The target is the catalytic subunit of molybdopterin synthase from Acinetobacter, and the starting design is a 69-residue minibinder. The structures and binding outcomes described here are all computed, not measured.

Target sequence: MTFSRIQDTPLRVESFAPIQQFPQCGGIGVFIGTVRNHHDGQAVQALKYTAYAPVAEKMIRQIEQDIQQKHQVHYVRVIHRVGYLDIGEKAILAIAYAEHRREAFAACEEAVERVKHEVPVWKEEFYLDGTSQFVSGCCIRHDHATV

Starting design: EIVRVRLSDDDGNEMVLEIPLDLLTEEEQRAVRQGGSFTEDVDPDSVLELRYYREDGVLILDISLRRKQ

Backbone model:
């Protein structure tokens, strides 16, 4: 079975586990990013994520492959939720299978970091005062000269 | 061959990526080579506006996320 890396339904960890068995793996790393109730001192009511899926899908797949090779892990998947999310909902999920826990967690951490910095996902924050604002991820800055 | 992908929104945020042309779908690759534009309804409140063109010899894909009125 295949799945999209861009999902408009609630994320479930078990839906993204590998079909193939990895009996040599003794570590499964999971990261779940959830919607917080604040950002930069403002109270957040909800988030909305939007993606251009054709490009986002391919970029996430490339990141997964790069991370598997770099960390010598057997399986890495990252899934990003789109649409409106309430406080506490899962926005991003990463899962990694590795021989040991250290590699699994390192792969999860780097995979999420790369997706948040490199994949075209728009984020809009909705505040308690009824206003909203598109916000950039941590890498979208005035400093576009970074490699 | 590369394509410069520019992302923008209604509140002034921008992001620029450069990707290989072959990461695009065949339809997108044709659109980048020929130029053009289209819109895609992504939900009841938003639309993506895509523009494909060449600027100073560079292939460009602009993707703007717009709020619907």

The binder lays its strands against target Thr50, Tyr52, Pro120, Trp122 and Phe134, largely through hydrophobic side chains, and its Ser8 makes a backbone hydrogen bond to Trp122. Binder Asp11 and Asn13 hydrogen-bond to the backbone of Phe134, while Asp43 and Arg67 form salt bridges with target Lys48 and Glu124, respectively. Each step alters the binder and is compared with the reference, the best design up to that point.

## Step 1: Position 43

Asp43 to Glu lengthens the strand 3 side chain that pairs with target Lys48. The replacement is predicted to be harmful and is dropped. Glu43 holds no steady contact, and binder Asp45 takes over the salt bridge. The extra methylene probably carries the charge out of position.

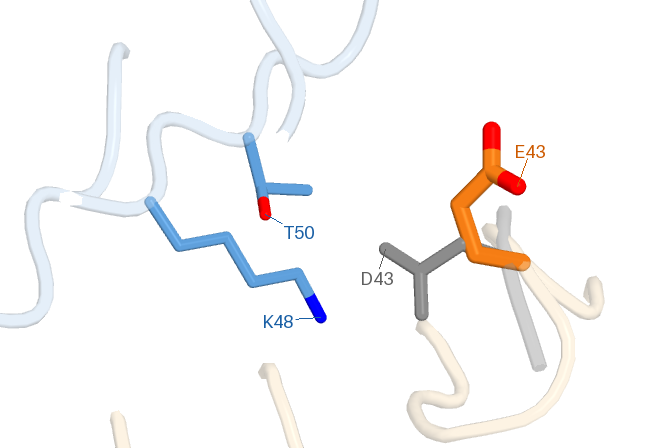
Asp43 to Glu beside target Lys48 and Thr50, with the old side chain gray, the new one orange and target residues blue. Each close-up shows one of several predicted models, with close polar atoms joined by dashes; the text goes by what most predictions agree on, which may be fewer bonds.

## Step 2: Position 65

Leu65 to Trp enlarges a strand 5 residue resting on target Thr50, Trp122 and Phe134. Predicted binding is weaker, so Leu stays. The indole keeps those partners and hydrogen-bonds to Thr50, but binder Arg67 loses its packing on Phe134, which suggests crowding.

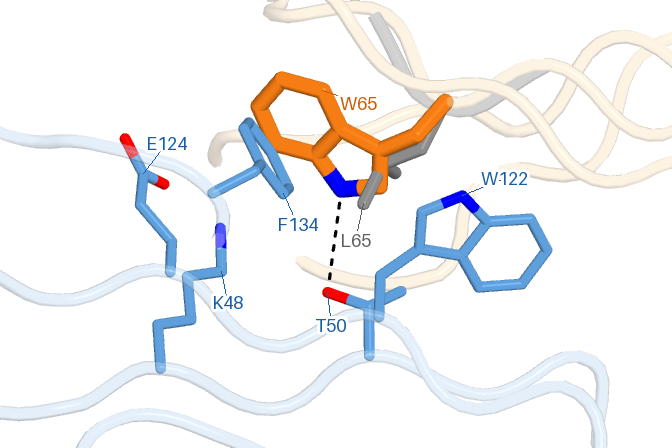
Leu65 to Trp among target Lys48, Thr50, Trp122, Glu124 and Phe134.

## Step 3: Position 48

Binder Leu48, on strand 4, lies against target Tyr52 and Trp122. Leu48 to Phe is predicted to improve binding, and this variant becomes the reference. The ring keeps both contacts and also reaches target Thr50 and Ala51. A broad, flat side chain seems to cover this aromatic patch more fully than Leu does.

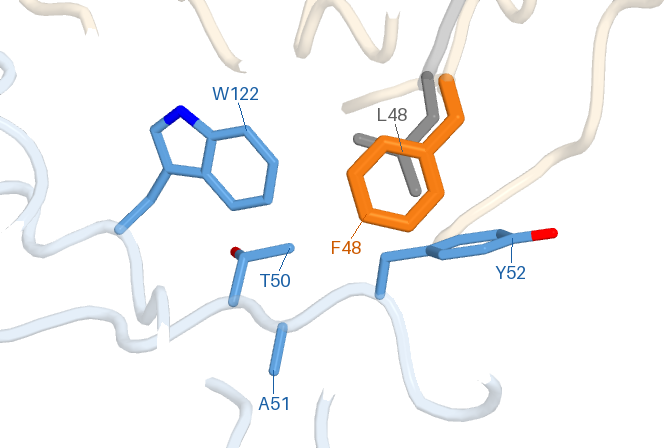
Leu48 to Phe with target Thr50, Ala51, Tyr52 and Trp122.

## Step 4: Positions 17 and 67

Leu17 to Gln alters a strand 2 contact with target Met59 and Pro120, and Arg67 to Pro replaces the strand 5 partner of target Glu124 and Phe134. The pair is predicted to be very damaging and is discarded. Gln17 only grazes target His117 and Glu118, and Pro67 has no lasting contact. Lost hydrophobic packing, the lost salt bridge and proline's poor fit in strands could each contribute.

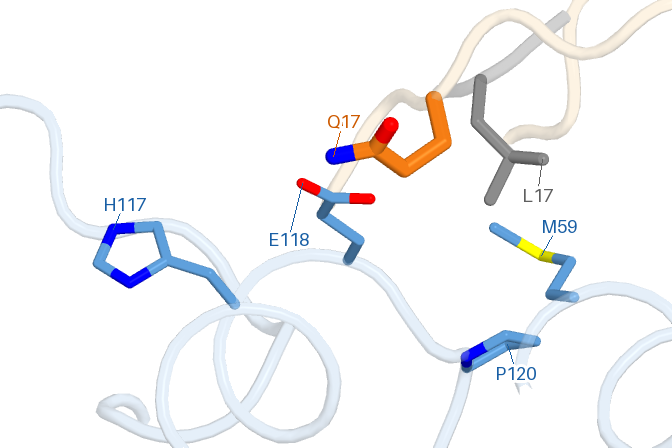
Leu17 to Gln near target Met59, His117, Glu118 and Pro120.

## Step 5: Positions 9 and 28

Asp9 to Gly removes a strand 1 side chain lying on target Trp122 and Phe134. Glu28 to Ile replaces a helix residue that, in the reference, pairs with target Lys58. Predicted binding is far weaker, and neither is kept. The variant cannot be placed on the target with confidence, so its contacts are unknown. Glycine may loosen the strand, and Ile cannot form a salt bridge.

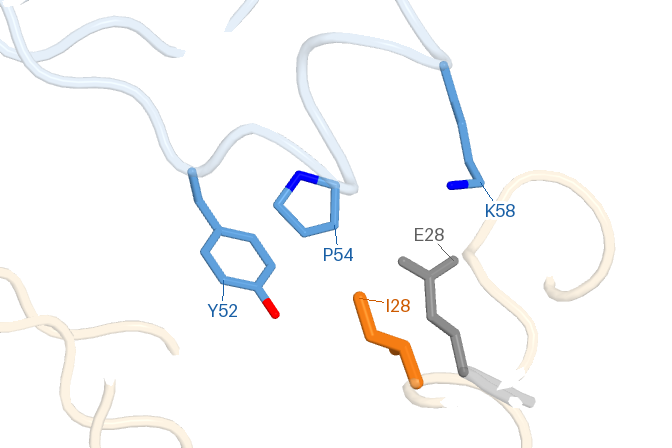
Glu28 to Ile near target Tyr52, Pro54 and Lys58, with the variant laid onto the earlier design's pose.

## Step 6: Position 65 with Phe48 present

Leu65 to Trp returns, now with Phe48 in the binder, where Leu65 still contacts target Thr50, Trp122 and Phe134. It is expected to reduce affinity and is set aside. Trp65 touches the same residues, but the hydrogen bonds from binder Ser8 to Trp122 and Asp11 to Phe134 disappear. As in step 2, the bulky ring appears to disturb its neighbours.

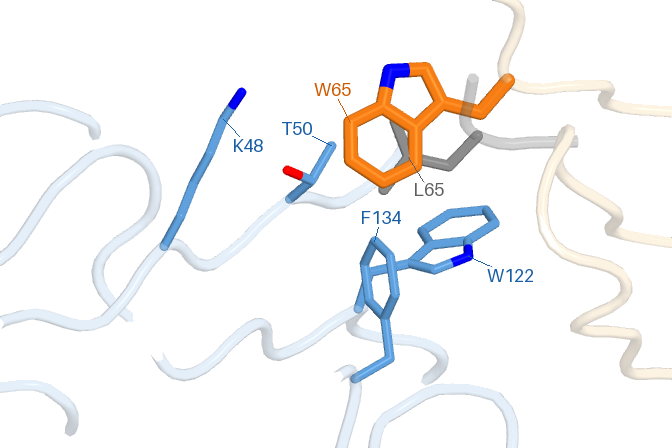
Leu65 to Trp with target Lys48, Thr50, Trp122 and Phe134.

## Step 7: Positions 9 and 65

Asp9 to Phe and Leu65 to Met change two residues that both touch target Trp122 and Phe134, with Leu65 also touching Thr50. Together they are predicted to impair binding severely, and the reference stands. Met65 keeps its partners and Phe9 extends to target Val135 and Ser136. However, binder Asp11 and Asn13 lose their bonds to the Phe134 backbone, which Asp10 now engages. The loop seems to have shifted, at a cost the added packing does not repay.

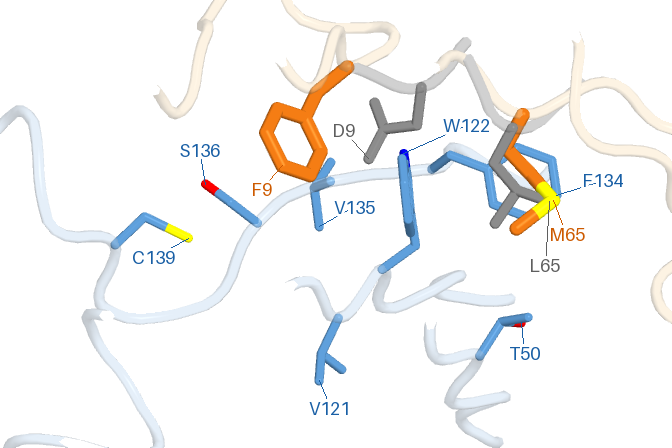
Asp9 to Phe and Leu65 to Met around target Thr50, Trp122 and Phe134, with the old binder laid onto the new pose.

## Step 8: Position 63

Ile63 to Leu swaps isomers on strand 5, against target Tyr52 and Trp122. The replacement is predicted to be harmless but brings no gain, so Ile remains. Leu63 meets the same two rings, suggesting that either branching pattern fits.

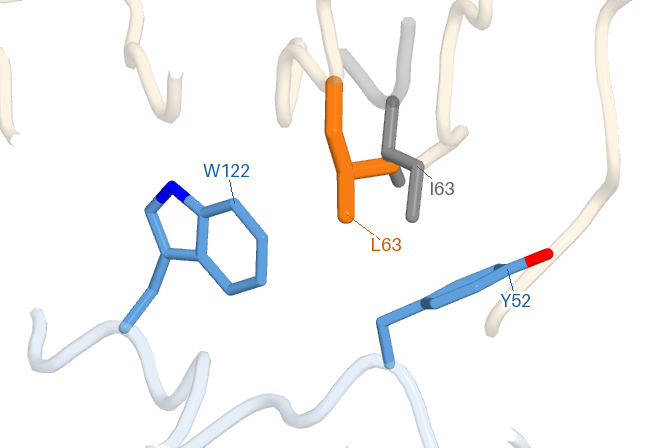
Ile63 to Leu against target Tyr52 and Trp122.

## Step 9: Positions 10 and 67

Asp10 to Asn neutralizes a loop residue that just brushes target Phe134, and Arg67 to Phe replaces the side chain that lies on Phe134 and pairs with target Glu124. The combination is predicted to be very harmful and is rejected. Asn10 makes no stable contact, and Phe67 keeps the packing without the salt bridge. Binder Ser8 and Asp11 also lose hydrogen bonds. As in step 4, losing Arg67 is a plausible cause, though it is not isolated.

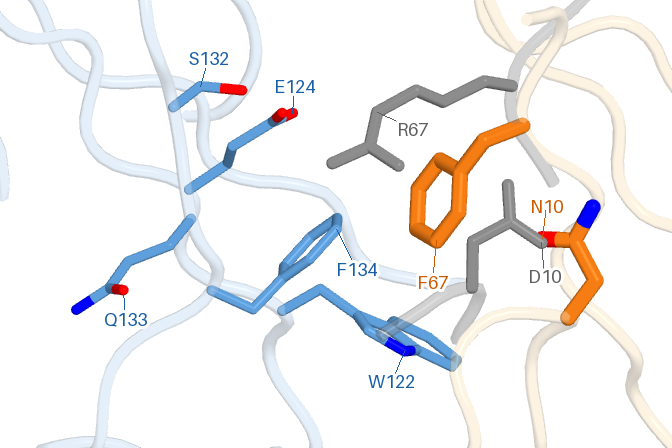
Arg67 to Phe and Asp10 to Asn near target Trp122, Glu124, Ser132, Gln133 and Phe134.

## Step 10: Positions 23 and 28

Leu23 to Phe enlarges a loop residue in marginal contact with target Lys58, and Glu28 to Asp shortens that lysine's salt-bridge partner. The pair is predicted to be advantageous and enters the reference. Phe23 settles on target Lys58 and Met59, Asp28 hydrogen-bonds to target Tyr52, and binder Asp22 gains a backbone hydrogen bond to Lys58. The ring may suit the long nonpolar stretches of Lys and Met, but the two effects cannot be separated.

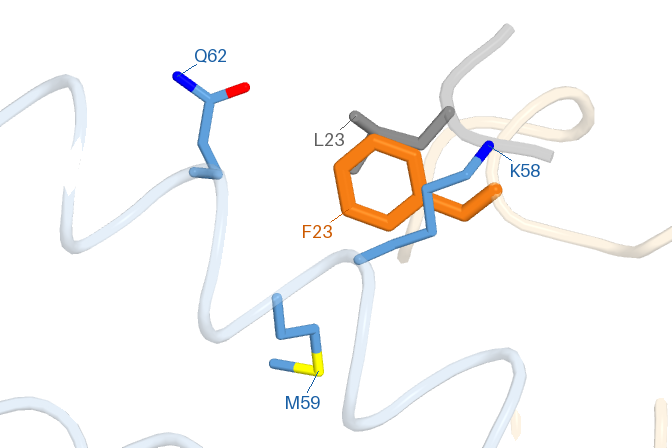
Leu23 to Phe beside target Lys58, Met59 and Gln62.

## Step 11: Positions 48 and 50

Phe48 to Trp enlarges the binder ring covering target Thr50, Ala51, Tyr52 and Trp122, while Leu50 to Gln makes a strand 4 contact with Tyr52 polar. Predicted binding is much weaker, and both are dropped. Trp48 reaches no new partners, Gln50 hardly meets Tyr52, and binder Ser8 and Ile63 lose their contacts with Trp122. The indole may be too large, the amide too polar, or both.

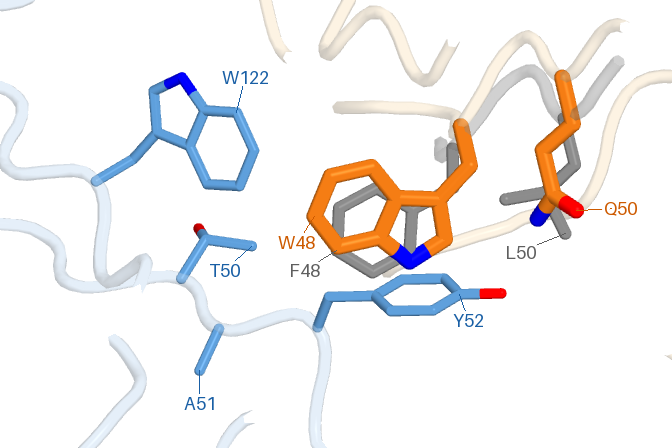
Phe48 to Trp and Leu50 to Gln with target Thr50, Ala51, Tyr52 and Trp122.

## Step 12: Positions 11 and 48

Asp11 to Asn changes the loop residue bonded to the backbone of target Phe134, and Phe48 to Leu takes the ring off target Thr50, Ala51, Tyr52 and Trp122. This is expected to reduce affinity sharply, so the reference is unchanged. Asn11 loses the hydrogen bond, and Leu48 retreats to Tyr52 and Trp122. Step 3 already favors Phe over Leu, and the missing bond may add to the loss.

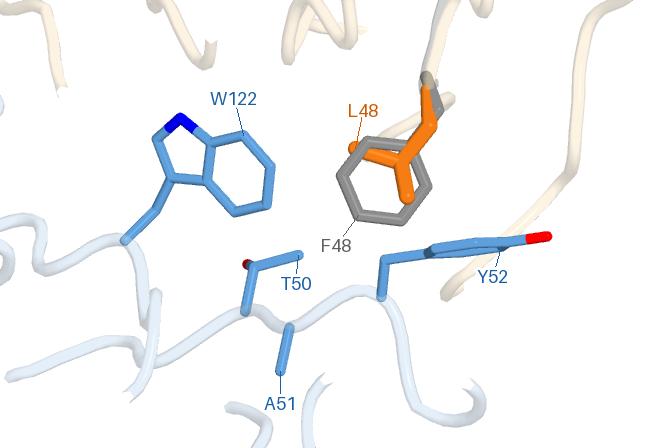
Phe48 to Leu with target Thr50, Ala51, Tyr52 and Trp122.

## Step 13: Positions 11 and 13

Asp11 to Glu and Asn13 to Tyr enlarge two residues that bond to the backbone of target Phe134. In the reference, Asn13 also bonds to the backbone of target His142 and touches Ile140 and Arg141. The pair is predicted to be highly damaging and is not retained. Glu11 gains a salt bridge with Arg141 and Tyr13 rests on that arginine, but their bonds to the target backbone vanish. Short polar side chains probably match this spacing better.

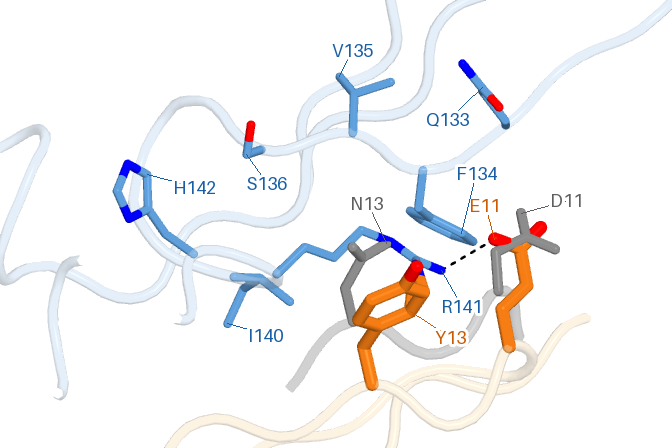
Asn13 to Tyr and Asp11 to Glu near target Phe134, Ile140, Arg141 and His142.

## Step 14: Positions 15 and 61

Met15 to Arg puts a charge on strand 2 where Met touches target Pro120, Cys139 and Ile140. Leu61 to Met alters a strand 5 residue with no steady target contact. Predicted binding is stronger, and both join the reference. Arg15 hydrogen-bonds to the backbone of target Lys116, His117, Val119 and Val121, while Met61 reaches target Tyr52. Arginine's guanidinium is well suited to carbonyls exposed at the end of a helix, although Met61 may share the credit.

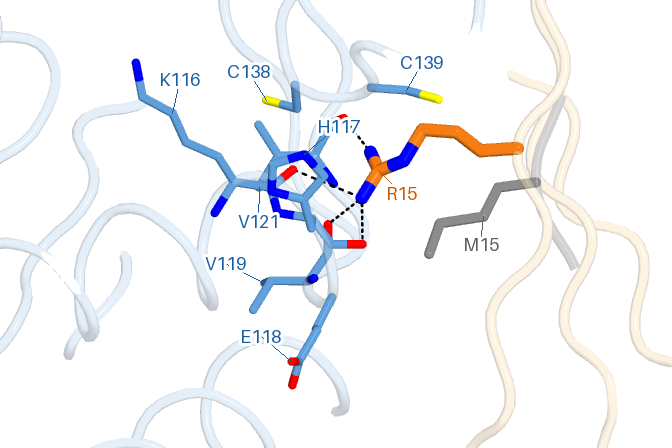
Met15 to Arg with target Lys116, His117, Glu118, Val119 and Val121.

## Step 15: Positions 15 and 46

Arg15 to Asp reverses the charge facing the target backbone around His117, and Ser46 to Glu replaces a strand 4 residue that skims target Lys48. The variant is predicted to impair binding and is discarded. Asp15 turns to target Cys139 and Ile140 and pairs with Arg141. Glu46 pairs with Lys48 but also sits near the negative target Glu124. That repulsion and the loss of arginine's hydrogen bonds may outweigh the new salt bridges.

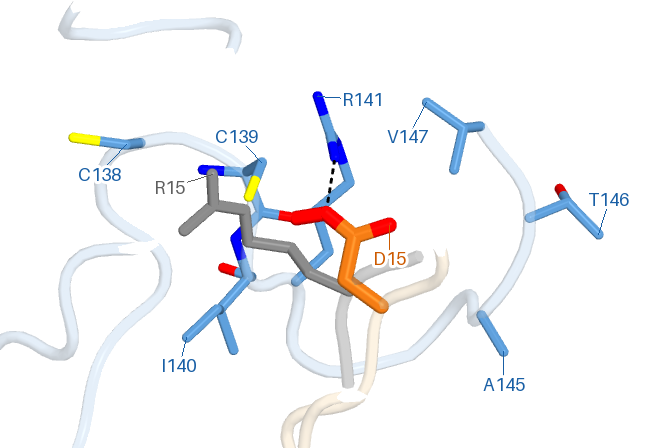
Arg15 to Asp near target Cys138, Cys139, Ile140 and Arg141.

## Step 16: Position 22

Asp22 to Glu lengthens a loop residue whose backbone bonds to target Lys58. It is predicted to be tolerated, with no clear gain, and Asp stays. Glu22 makes the same bond, which presumably depends little on the side chain.

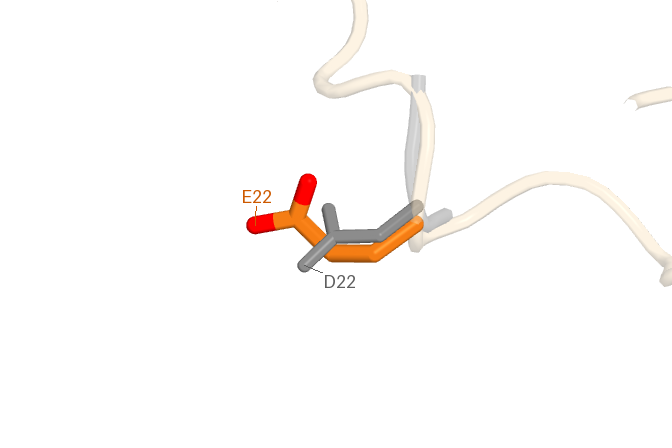
Asp22 to Glu, with no target residue close enough to be drawn.

## Step 17: Positions 24 and 43

Leu24 to Ile changes a loop residue lightly touching target Val55 and Lys58, and Asp43 to Phe removes the carboxylate paired with target Lys48. The pair is predicted to be harmful and is dropped. Ile24 leans on Val55, Phe43 spreads over target Lys48, Thr50, Val82 and Gly83, and binder Asp45 picks up the salt bridge. As in step 1, Asp43 appears hard to replace, though Ile24 could also be responsible.

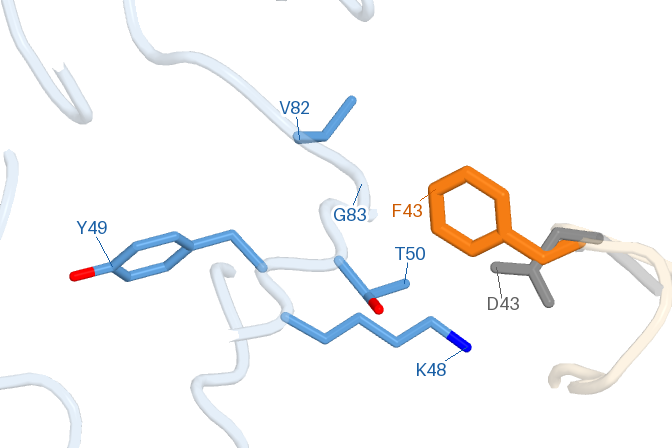
Asp43 to Phe with target Lys48, Tyr49, Thr50, Val82 and Gly83.

## Step 18: Positions 4 and 41

Arg4 to Asp on strand 1 and Asp41 to Pro on strand 3 affect residues with no lasting target contact. Predicted binding is about the same, and the reference is kept. Neither new side chain engages the target, which likely explains the indifference.

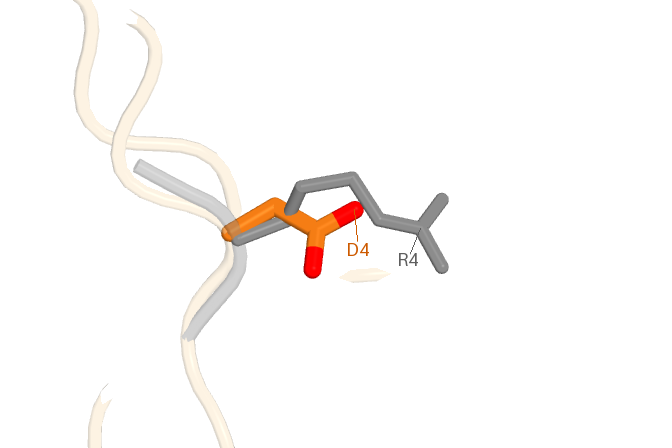
Arg4 to Asp, with no target residue near enough to be drawn.

## Step 19: Positions 15 and 19

Arg15 to Val replaces the side chain bonded to the target backbone around His117, and Ile19 to Ser shrinks a strand 2 contact with target Val55 and Met59. The replacements are expected to reduce affinity and are not kept. Val15 lies on target Cys139 and Ile140, much as Met did, and Ser19 holds no contact. Both the lost hydrogen bonds and the lost packing could matter.

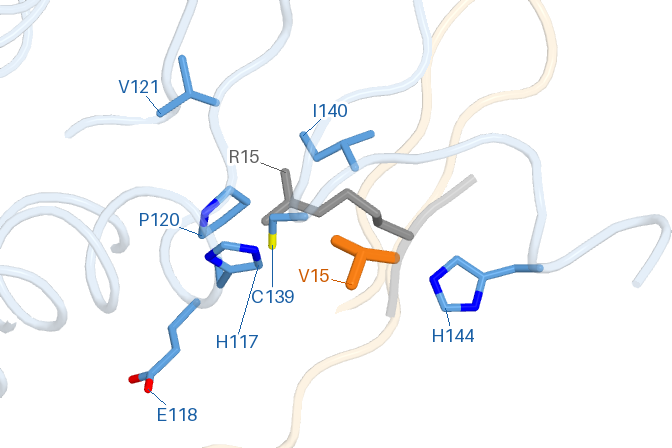
Arg15 to Val near target His117, Glu118, Pro120, Val121, Cys139 and Ile140.

## The resulting design

The best design is the reference from step 14, carrying Met15 to Arg, Leu23 to Phe, Glu28 to Asp, Leu48 to Phe and Leu61 to Met. Its predicted binding is far stronger than that of the starting design, and its interface is modelled with confidence.

Final design: EIVRVRLSDDDGNERVLEIPLDFLTEEDQRAVRQGGSFTEDVDPDSVFELRYYREDGVLIMDISLRRKQ

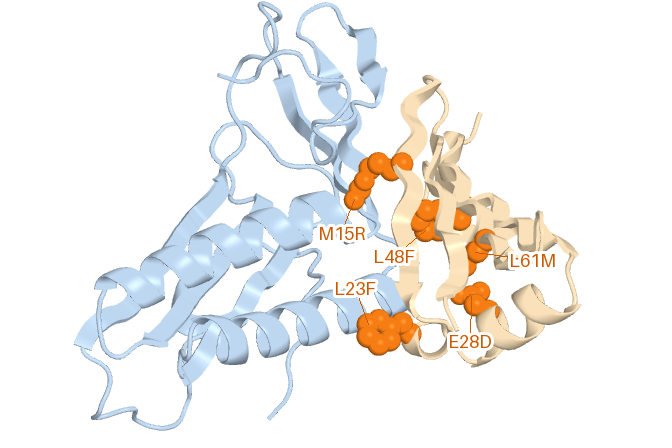
The whole final complex, with the target pale blue, the binder pale orange and side chains that differ from the start as orange spheres.

## What this target wants

The predictions favor well-fitted hydrophobic cover for target Thr50, Tyr52, Trp122 and Phe134: Phe at binder position 48, Ile or Leu at 63, and Leu at 65. They also favor Phe23 against target Lys58 and Met59, Asp28 at target Tyr52, Met61 on the same ring, and Arg15 facing the target backbone from Lys116 to Val121, although these arrived in pairs.

Around this core, the preferred designs keep Asp43 for target Lys48, Arg67 for target Glu124, and the short Asp11 and Asn13 for the backbone of target Phe134. Binder positions 4, 22 and 41 appear permissive.

The clearest things to avoid are Trp at 65 and Glu at 43. Paired replacements also caution against polar residues at 17, 19 and 50, and against Gly or Phe at 9. Extra packing or new salt bridges are not predicted to pay when they cost the hydrogen bonds to the target's backbone.